Scientist: This site on an alphaproteobacterial response regulatory domain-containing protein mixes exposed hydrophobic side chains with acidic ones. How can a nanobody cover the former while compensating the latter for lost water?

The target is: MPKTIMLVEDELLVAFDVQDIIEAQGFSVDGPYISVKDAVAAVTAQLPSCAVLDVRLQDGEVFPAADLLEKAGVPIIFHSGHADASDLKRRYSKAAVCEKPCSPAALRDTILELLAE

The starting nanobody is: AVQLQASGGGFVQPGGSLRLSCAASGFTVSDASNGWFRQAPGKEREFVSYITSYGGRTYYEDSVKGRFTISRDNSKNTVYLQMNSLRAEDTATYYCAAYELDYSGSGYSYELYWGQGTQVTVSS

This is the structural model for those sequences.
């Protein structure tokens, strides 16, 4: 069974590009989810193997979903702006941060590293 | 500098076909994700089709799925939209866009570039 990577991203084209990166590695995508509300519902319904989260969505910040994922021990990659990185590392010490702009190769490698741990 | 030039619009009867072209300069189309959007008068610009840079996956808005095909020709540095079985509701100005990966310090940047539009009119 292929591992499932949760994707939370409300920018349509970014979501397509990230989904392409994930699926090119042979993983399945759960999402993309475009809202905090839907992301929380998805985490509550079924845990992914790893999650790629944008921090800022149109209905708020992703932290309610990130808190659930961290509590469940699911590896998190934040796909976020540089100014967020230090605050994210303080709040989510085990999470990876792939700063926007984040290369396809960097995102791929981060996913593979987290899943191998 | 990045430039995108869309062409190939025109008048066509319902059921007809057109091929739109988007010639790129300042980047290689296969290194970027590319898309088509459209805007009818009084409406917001809407997504039509997209082809990703990494895996080359294609995506389509539901109303055009099965009728439109996005493709790239690397030898001409051009992205195409083949539009078949055209309907009156496909009438719009069509814009091509590129989502270029650009090196900036230690990472890539995502920037969306727009071309000038080309008019497609489908009427009996």
């Amino acid at each position: 069974m292929p591992k499932t990577i949760m994707l939370v991203e409300d920018e349509l084209l970014v979501a397509f590009d990230v989904q392409d990166i994930i699926e090119a590695q042979g993983f399945s995508v759960d999402g993309p989810y475009i809202s905090v509300k839907d992301a929380v519902a998805a985490v509550t319904a079924q845990l992914p193997s790893c999650a790629v989260l944008d921090v800022r969505l149109q209905d708020g910040e992703v932290f309610p979903a990130a808190d659930l994922l961290e509590k469940a021990g699911v590896p998190i990659i934040f796909h976020s702006g540089h100014a967020d990185a230090s605050d994210l590392k303080r709040r989510y010490s085990k999470a990876a941060v792939c700063e926007k702009p984040c290369s396809p190769a960097a995102l791929r490698d981060t996913i593979l590293e987290l899943l191998a741990e | 500098a990045v430039q995108l030039q869309a062409s190939g619009g025109g008048f066509v009867q319902p059921g007809g076909s057109l091929r739109l072209s988007c010639a790129a300069s300042g980047f290689t189309v296969s290194d970027a994700s590319n898309g088509w959007f459209r805007q009818a008068p009084g409406k917001e610009r809407e997504f039509v089709s997209y082809i990703t840079s990494y895996g080359g996956r294609t995506y389509y808005e539901d109303s055009v799925k099965g009728r439109f095909t996005i493709s790239r020709d690397n030898s001409k540095n051009t992205v195409y939209l083949q539009m078949n079985s055209l309907r009156a509701e496909d009438t719009a100005t069509y814009y091509c866009a590129a989502y270029e990966l650009d090196y900036s310090g230690s990472g890539y940047s995502y920037e969306l570039y727009w071309g000038q539009g080309t008019q497609v009119t489908v009427s009996s």

Colleague: Numbering runs sequentially along each chain, without an antibody scheme. The structures and binding changes are all computed, not measured.

Scientist: Binder Gly55 in CDR2 hydrogen-bonds to target Asp20 through its backbone. Should I expect p.Gly55Thr to leave binding intact, or change it?

Colleague: Change it, much for the better, by prediction, making this the running best. Threonine keeps that bond, adds another and rests against Asp20, probably securing the loop.

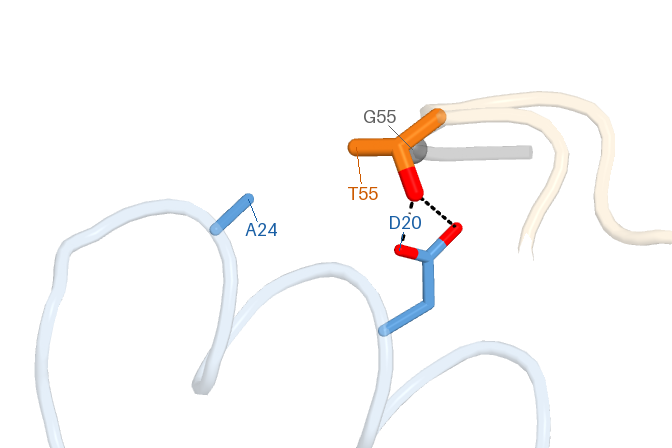
Mutation p.Gly55Thr near target Asp20 and Ala24, with the old residue gray, the new orange and the target's blue. Only one of the repeated predictions is pictured each time, with dashes for its possible hydrogen bonds; the discussion ignores those that don't recur across predictions.

Scientist: Binder Ser33 in CDR1 hydrogen-bonds to target Asp17. Is it true that p.Ser33Lys binds more poorly than the running best?

Colleague: Yes, far more poorly in the model. Lysine forms a salt bridge with Asp17, but hydrogen bonds to target Gln25 and Phe16 disappear. Its length may disturb the fit.

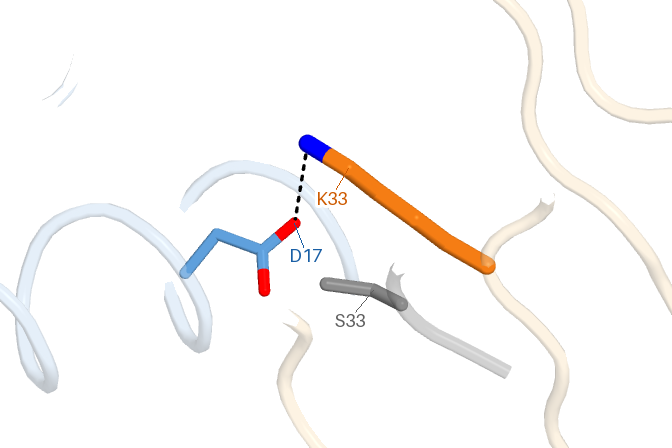
Mutation p.Ser33Lys beside target Asp17.

Scientist: Binder Tyr54 in CDR2 touches target Asp20, Ile21, Ala24 and Pro104, and hydrogen-bonds to Gln25. Is binding impaired by p.Tyr54Ile?

Colleague: Yes, predicted binding is impaired. Isoleucine keeps the first three contacts but misses Pro104 and Gln25, suggesting that reach matters.

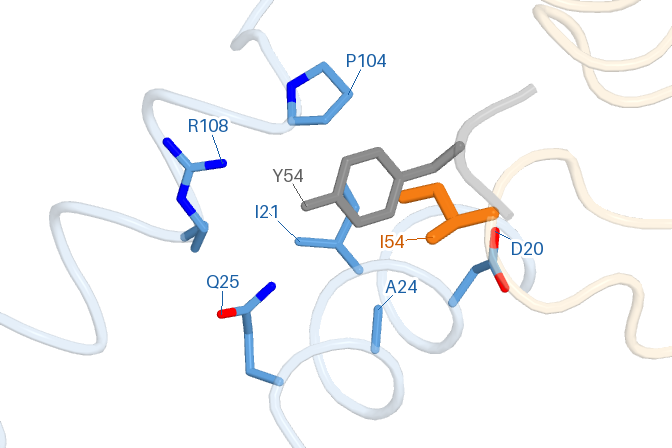
Mutation p.Tyr54Ile near target Ile21, Gln25 and Pro104.

Scientist: Binder Asn34 in CDR1 has no stable contact, while Tyr108 in CDR3 touches target Pro101 and Ser103. Would p.Asn34Met with p.Tyr108Asp hurt?

Colleague: No, it's predicted to help, and this candidate becomes the running best. Met34 makes no lasting contact and Asp108 only grazes Pro101. However, binder Tyr103 gains target Pro101 and Cys102, and binder Tyr54 hydrogen-bonds to target Arg108. The loops may settle better, though neither mutation can take sole credit.

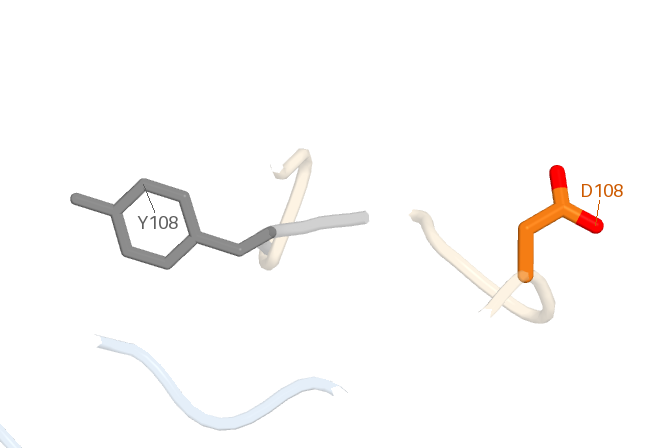
Mutation p.Tyr108Asp, with the old binder overlaid on the new pose.

Scientist: Binder Thr55 hydrogen-bonds twice to target Asp20. Should I expect p.Thr55Asp to preserve binding, or change it?

Colleague: Change it, much for the worse, in the prediction. No reliable bound arrangement emerges, plausibly because the two carboxylates repel.

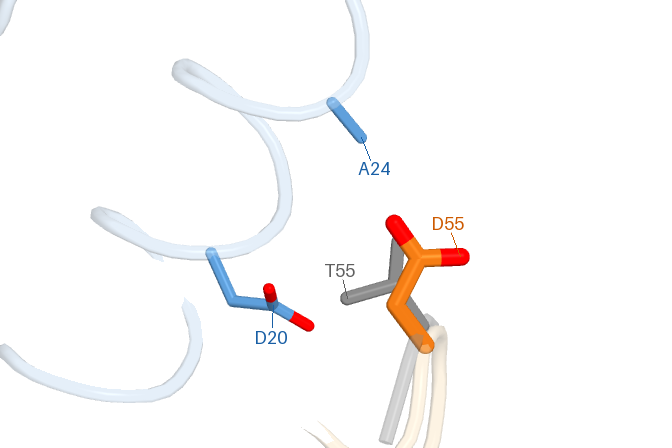
Mutation p.Thr55Asp near target Asp20 and Ala24.

Scientist: Binder Tyr54 now hydrogen-bonds to target Gln25 and Arg108. Does p.Tyr54Asp bind more poorly, in your opinion?

Colleague: Yes, predicted binding is far poorer, with no trustworthy placement. Aspartate probably sacrifices the ring's packing while bringing negative charge near target Asp20.

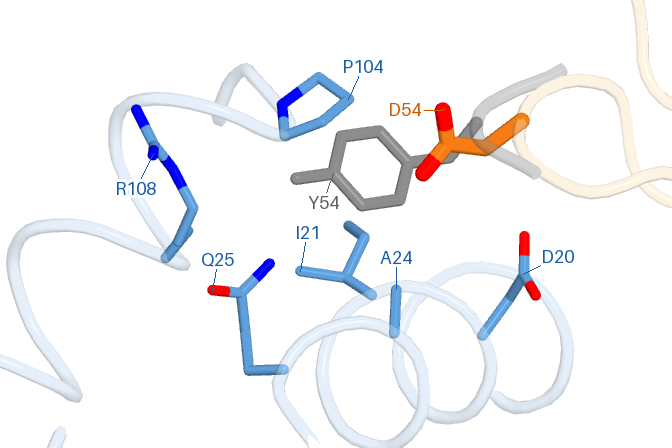
Mutation p.Tyr54Asp near target Asp20, Gln25 and Arg108.

Scientist: Binder Thr52 in CDR2 touches and hydrogen-bonds to target Asp20. Is binding impaired by p.Thr52Lys?

Colleague: Yes, severely, in the model, which cannot place this candidate with confidence. Despite its complementary charge, lysine may be too long for the space.

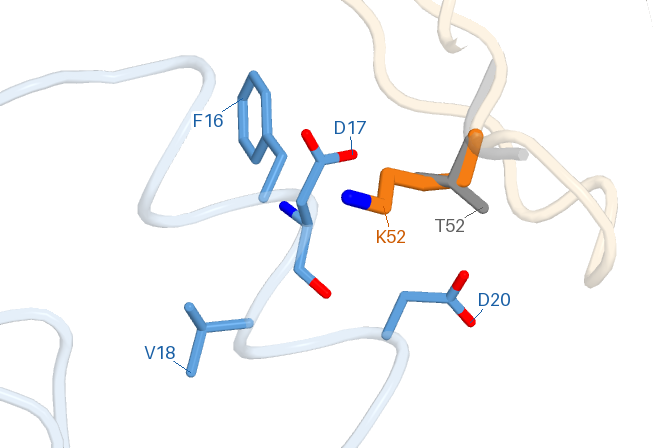
Mutation p.Thr52Lys overlaid on the earlier pose, near target Phe16, Asp17 and Asp20.

Scientist: Binder Gly56 in CDR2 only brushes target Asp20. Would p.Gly56Asn hurt?

Colleague: No real effect is predicted, so glycine stays. Asparagine hardly reaches Asp20 either, and presumably adds little.

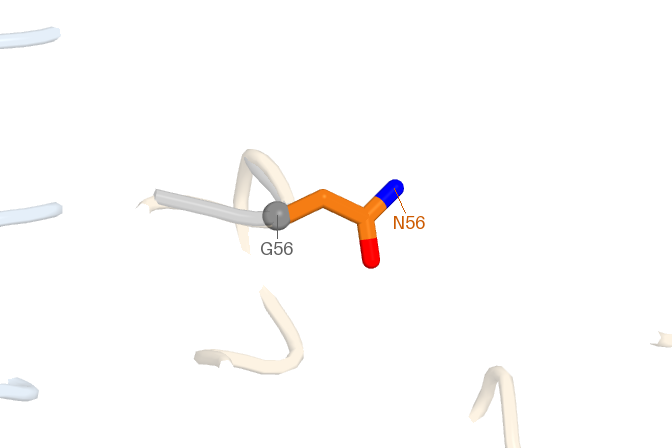
Mutation p.Gly56Asn in close-up.

Scientist: Binder Tyr54 spans target Asp20 to Pro104, while binder Ser109 in CDR3 grazes target Pro101. Should I expect p.Tyr54Ile with p.Ser109Tyr to leave binding intact?

Colleague: Expect a large change for the worse. Tyr109 leans on Pro101, but Ile54 loses target Gln25, Pro104 and Arg108. Those losses probably contribute, though the pair's effects aren't separated.

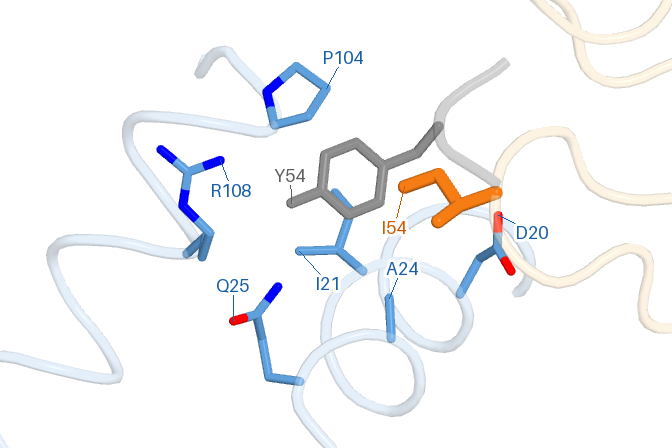
Mutation p.Tyr54Ile near target Gln25, Pro104 and Arg108.

Scientist: Binder Thr55 holds target Asp20 by backbone and side chain. Is it true that p.Thr55His binds more poorly?

Colleague: Yes, according to the prediction. Histidine keeps the backbone bond and reaches target Ala24, which apparently cannot replace the hydroxyl's bond to Asp20.

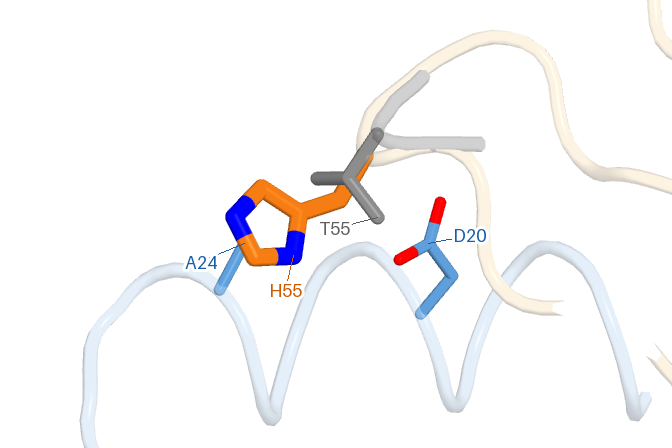
Mutation p.Thr55His near target Asp20 and Ala24.

Scientist: Binder Arg57 in CDR2 forms salt bridges with target Asp20 and Glu23, and binder Tyr54 covers target Ile21 and Ala24. Is binding impaired by p.Tyr54Leu with p.Arg57Tyr?

Colleague: Yes, greatly, by prediction, leaving no dependable pose. Removing both residues' polar contacts may be responsible, but I can't divide the blame.

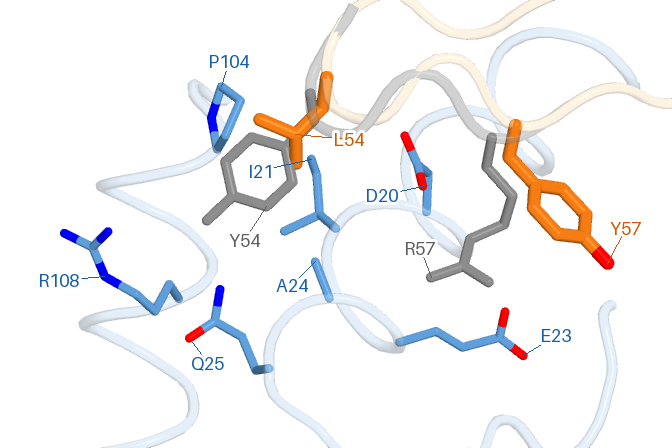
Mutations p.Tyr54Leu and p.Arg57Tyr near target Asp20, Glu23 and Gln25.

Scientist: Would p.Arg57Ser alone hurt, given that arginine pairs with target Asp20 and Glu23?

Colleague: No, computed binding is about the same, and the running best stands. Serine hydrogen-bonds to Asp20, so those salt bridges seem dispensable.

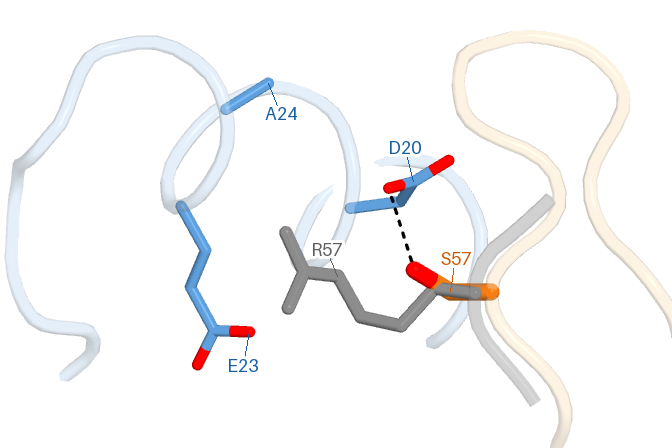
Mutation p.Arg57Ser near target Asp20 and Glu23.

Scientist: Binder Ser53 in CDR2 lacks a consistent contact, while neighbouring Tyr54 reaches target Gln25, Pro104 and Arg108. Should I expect p.Ser53Arg with p.Tyr54Ile to change binding?

Colleague: Yes, for the worse, in the model. Both new residues bond to target Asp20 through their backbones, but those three tyrosine contacts vanish, a likely cost.

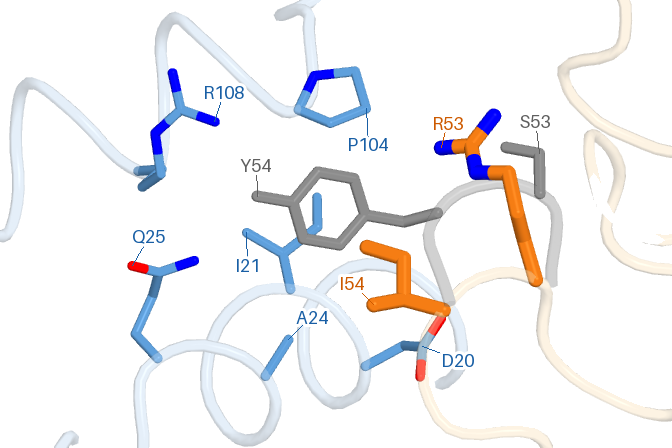
Mutations p.Ser53Arg and p.Tyr54Ile near target Asp20, Gln25 and Pro104.

Scientist: Like Ser53, binder Asp102 in CDR3 has no regular target partner. Does p.Ser53Arg with p.Asp102Ile bind more poorly?

Colleague: Yes, that's the prediction. Arg53's backbone bonds to target Asp20, and Ile102 remains unengaged. Binder Tyr54 loses its bonds to target Gln25 and Arg108, suggesting an indirect effect of either mutation or both.

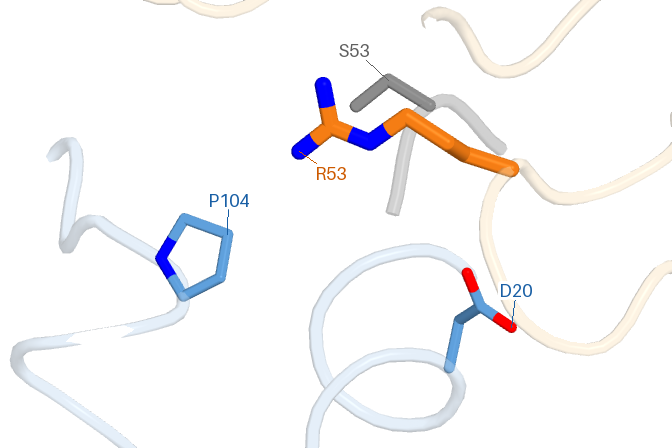
Mutation p.Ser53Arg near target Asp20 and Pro104.

Scientist: Back to binder Thr55, whose hydroxyl meets target Asp20. Is binding impaired by p.Thr55Arg?

Colleague: Yes, modelled binding is impaired. Arginine touches target Ala24 and forms a salt bridge with Asp20, but binder Arg57 loses its own bridge there, and hydrogen bonds to target Arg108 and Phe16 go. Its bulk may unsettle its neighbours.

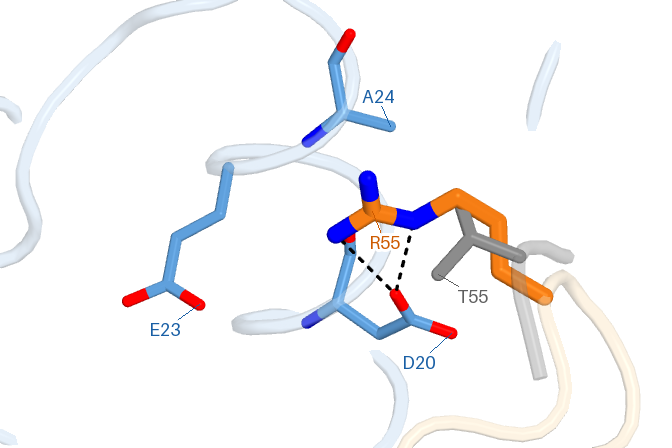
Mutation p.Thr55Arg near target Asp20, Glu23 and Ala24.

Scientist: Binder Tyr59 in CDR2 lies against target Phe16 and hydrogen-bonds to its backbone. Binder Tyr103 in CDR3 covers target Pro101 through Pro104. Would p.Tyr59Phe with p.Tyr103Trp hurt?

Colleague: No real effect is expected, and neither is carried forward. Phe59 keeps the packing without the bond, while Trp103 has no persistent contact. The contacts don't explain why these losses are tolerated.

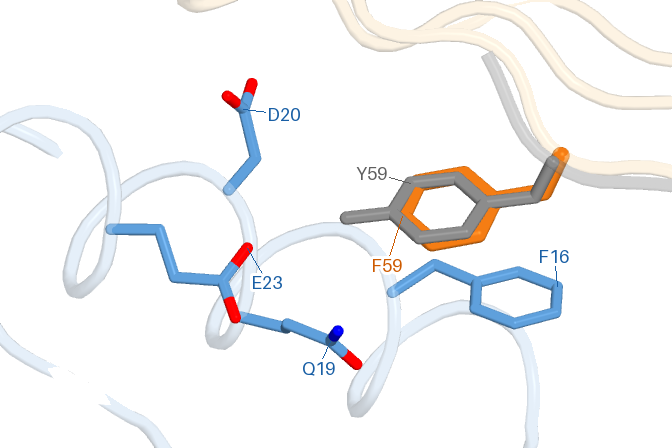
Mutation p.Tyr59Phe near target Phe16 and Gln19.

Scientist: Binder Tyr99 in CDR3 touches target Leu13 and Val14, and binder Thr55 holds target Asp20. Should I expect p.Thr55Gly with p.Tyr99Arg to leave binding intact, or change it?

Colleague: Change it, for the worse, by prediction. Arg99 loses Val14 but keeps Leu13, bonds to its backbone and forms a salt bridge with target Asp17. Glycine retains only the backbone bond to Asp20. Losing threonine probably matters, while arginine's own effect is unresolved.

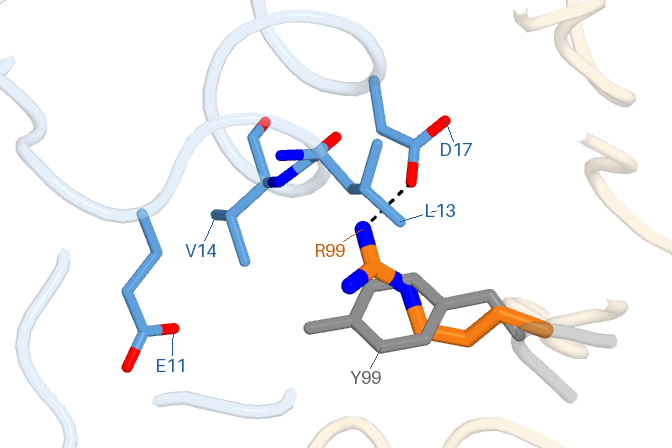
Mutation p.Tyr99Arg near target Leu13, Val14 and Asp17.

Scientist: Which candidate is best overall?

Colleague: The one carrying p.Asn34Met, p.Gly55Thr and p.Tyr108Asp. It is predicted to bind far better than the start, with moderate confidence in its interface.

Its sequence is: AVQLQASGGGFVQPGGSLRLSCAASGFTVSDASMGWFRQAPGKEREFVSYITSYTGRTYYEDSVKGRFTISRDNSKNTVYLQMNSLRAEDTATYYCAAYELDYSGSGDSYELYWGQGTQVTVSS

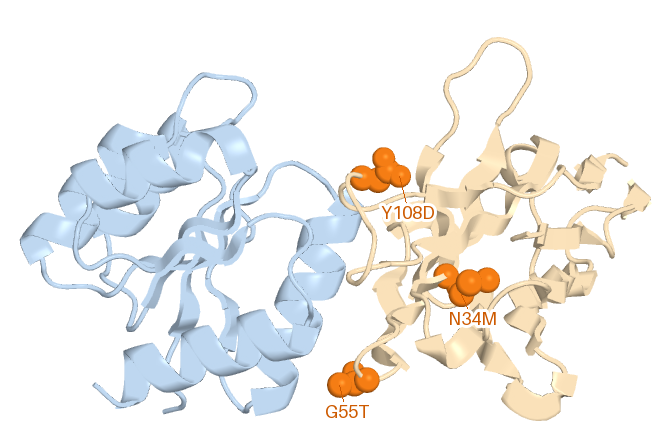
The final complex, with the target pale blue, the binder pale orange and mutated side chains as orange spheres.

Scientist: So what does this target want from a binder?

Colleague: The predictions favor small hydroxyl side chains facing its acids: binder Ser33 at target Asp17, and binder Thr52 and Thr55 at target Asp20. They favor tyrosine at binder position 54, whose ring and hydroxyl reach target Ile21, Ala24, Gln25, Pro104 and Arg108.

Binder Phe37, Phe47, Tyr50, Tyr59, Tyr99 and Leu112 cover the hydrophobic patch around target Leu13 and Phe16, and binder Tyr103 and Tyr110 meet the target's Pro101 loop, though none is varied alone. Binder position 56 tolerates asparagine, and 57 serine.

On the binder, the predictions argue against aspartate at 54 or 55, isoleucine at 54, lysine at 33 or 52, and histidine or arginine at 55. Around these acids, a well-fitted hydrogen bond appears to be worth more than an added positive charge.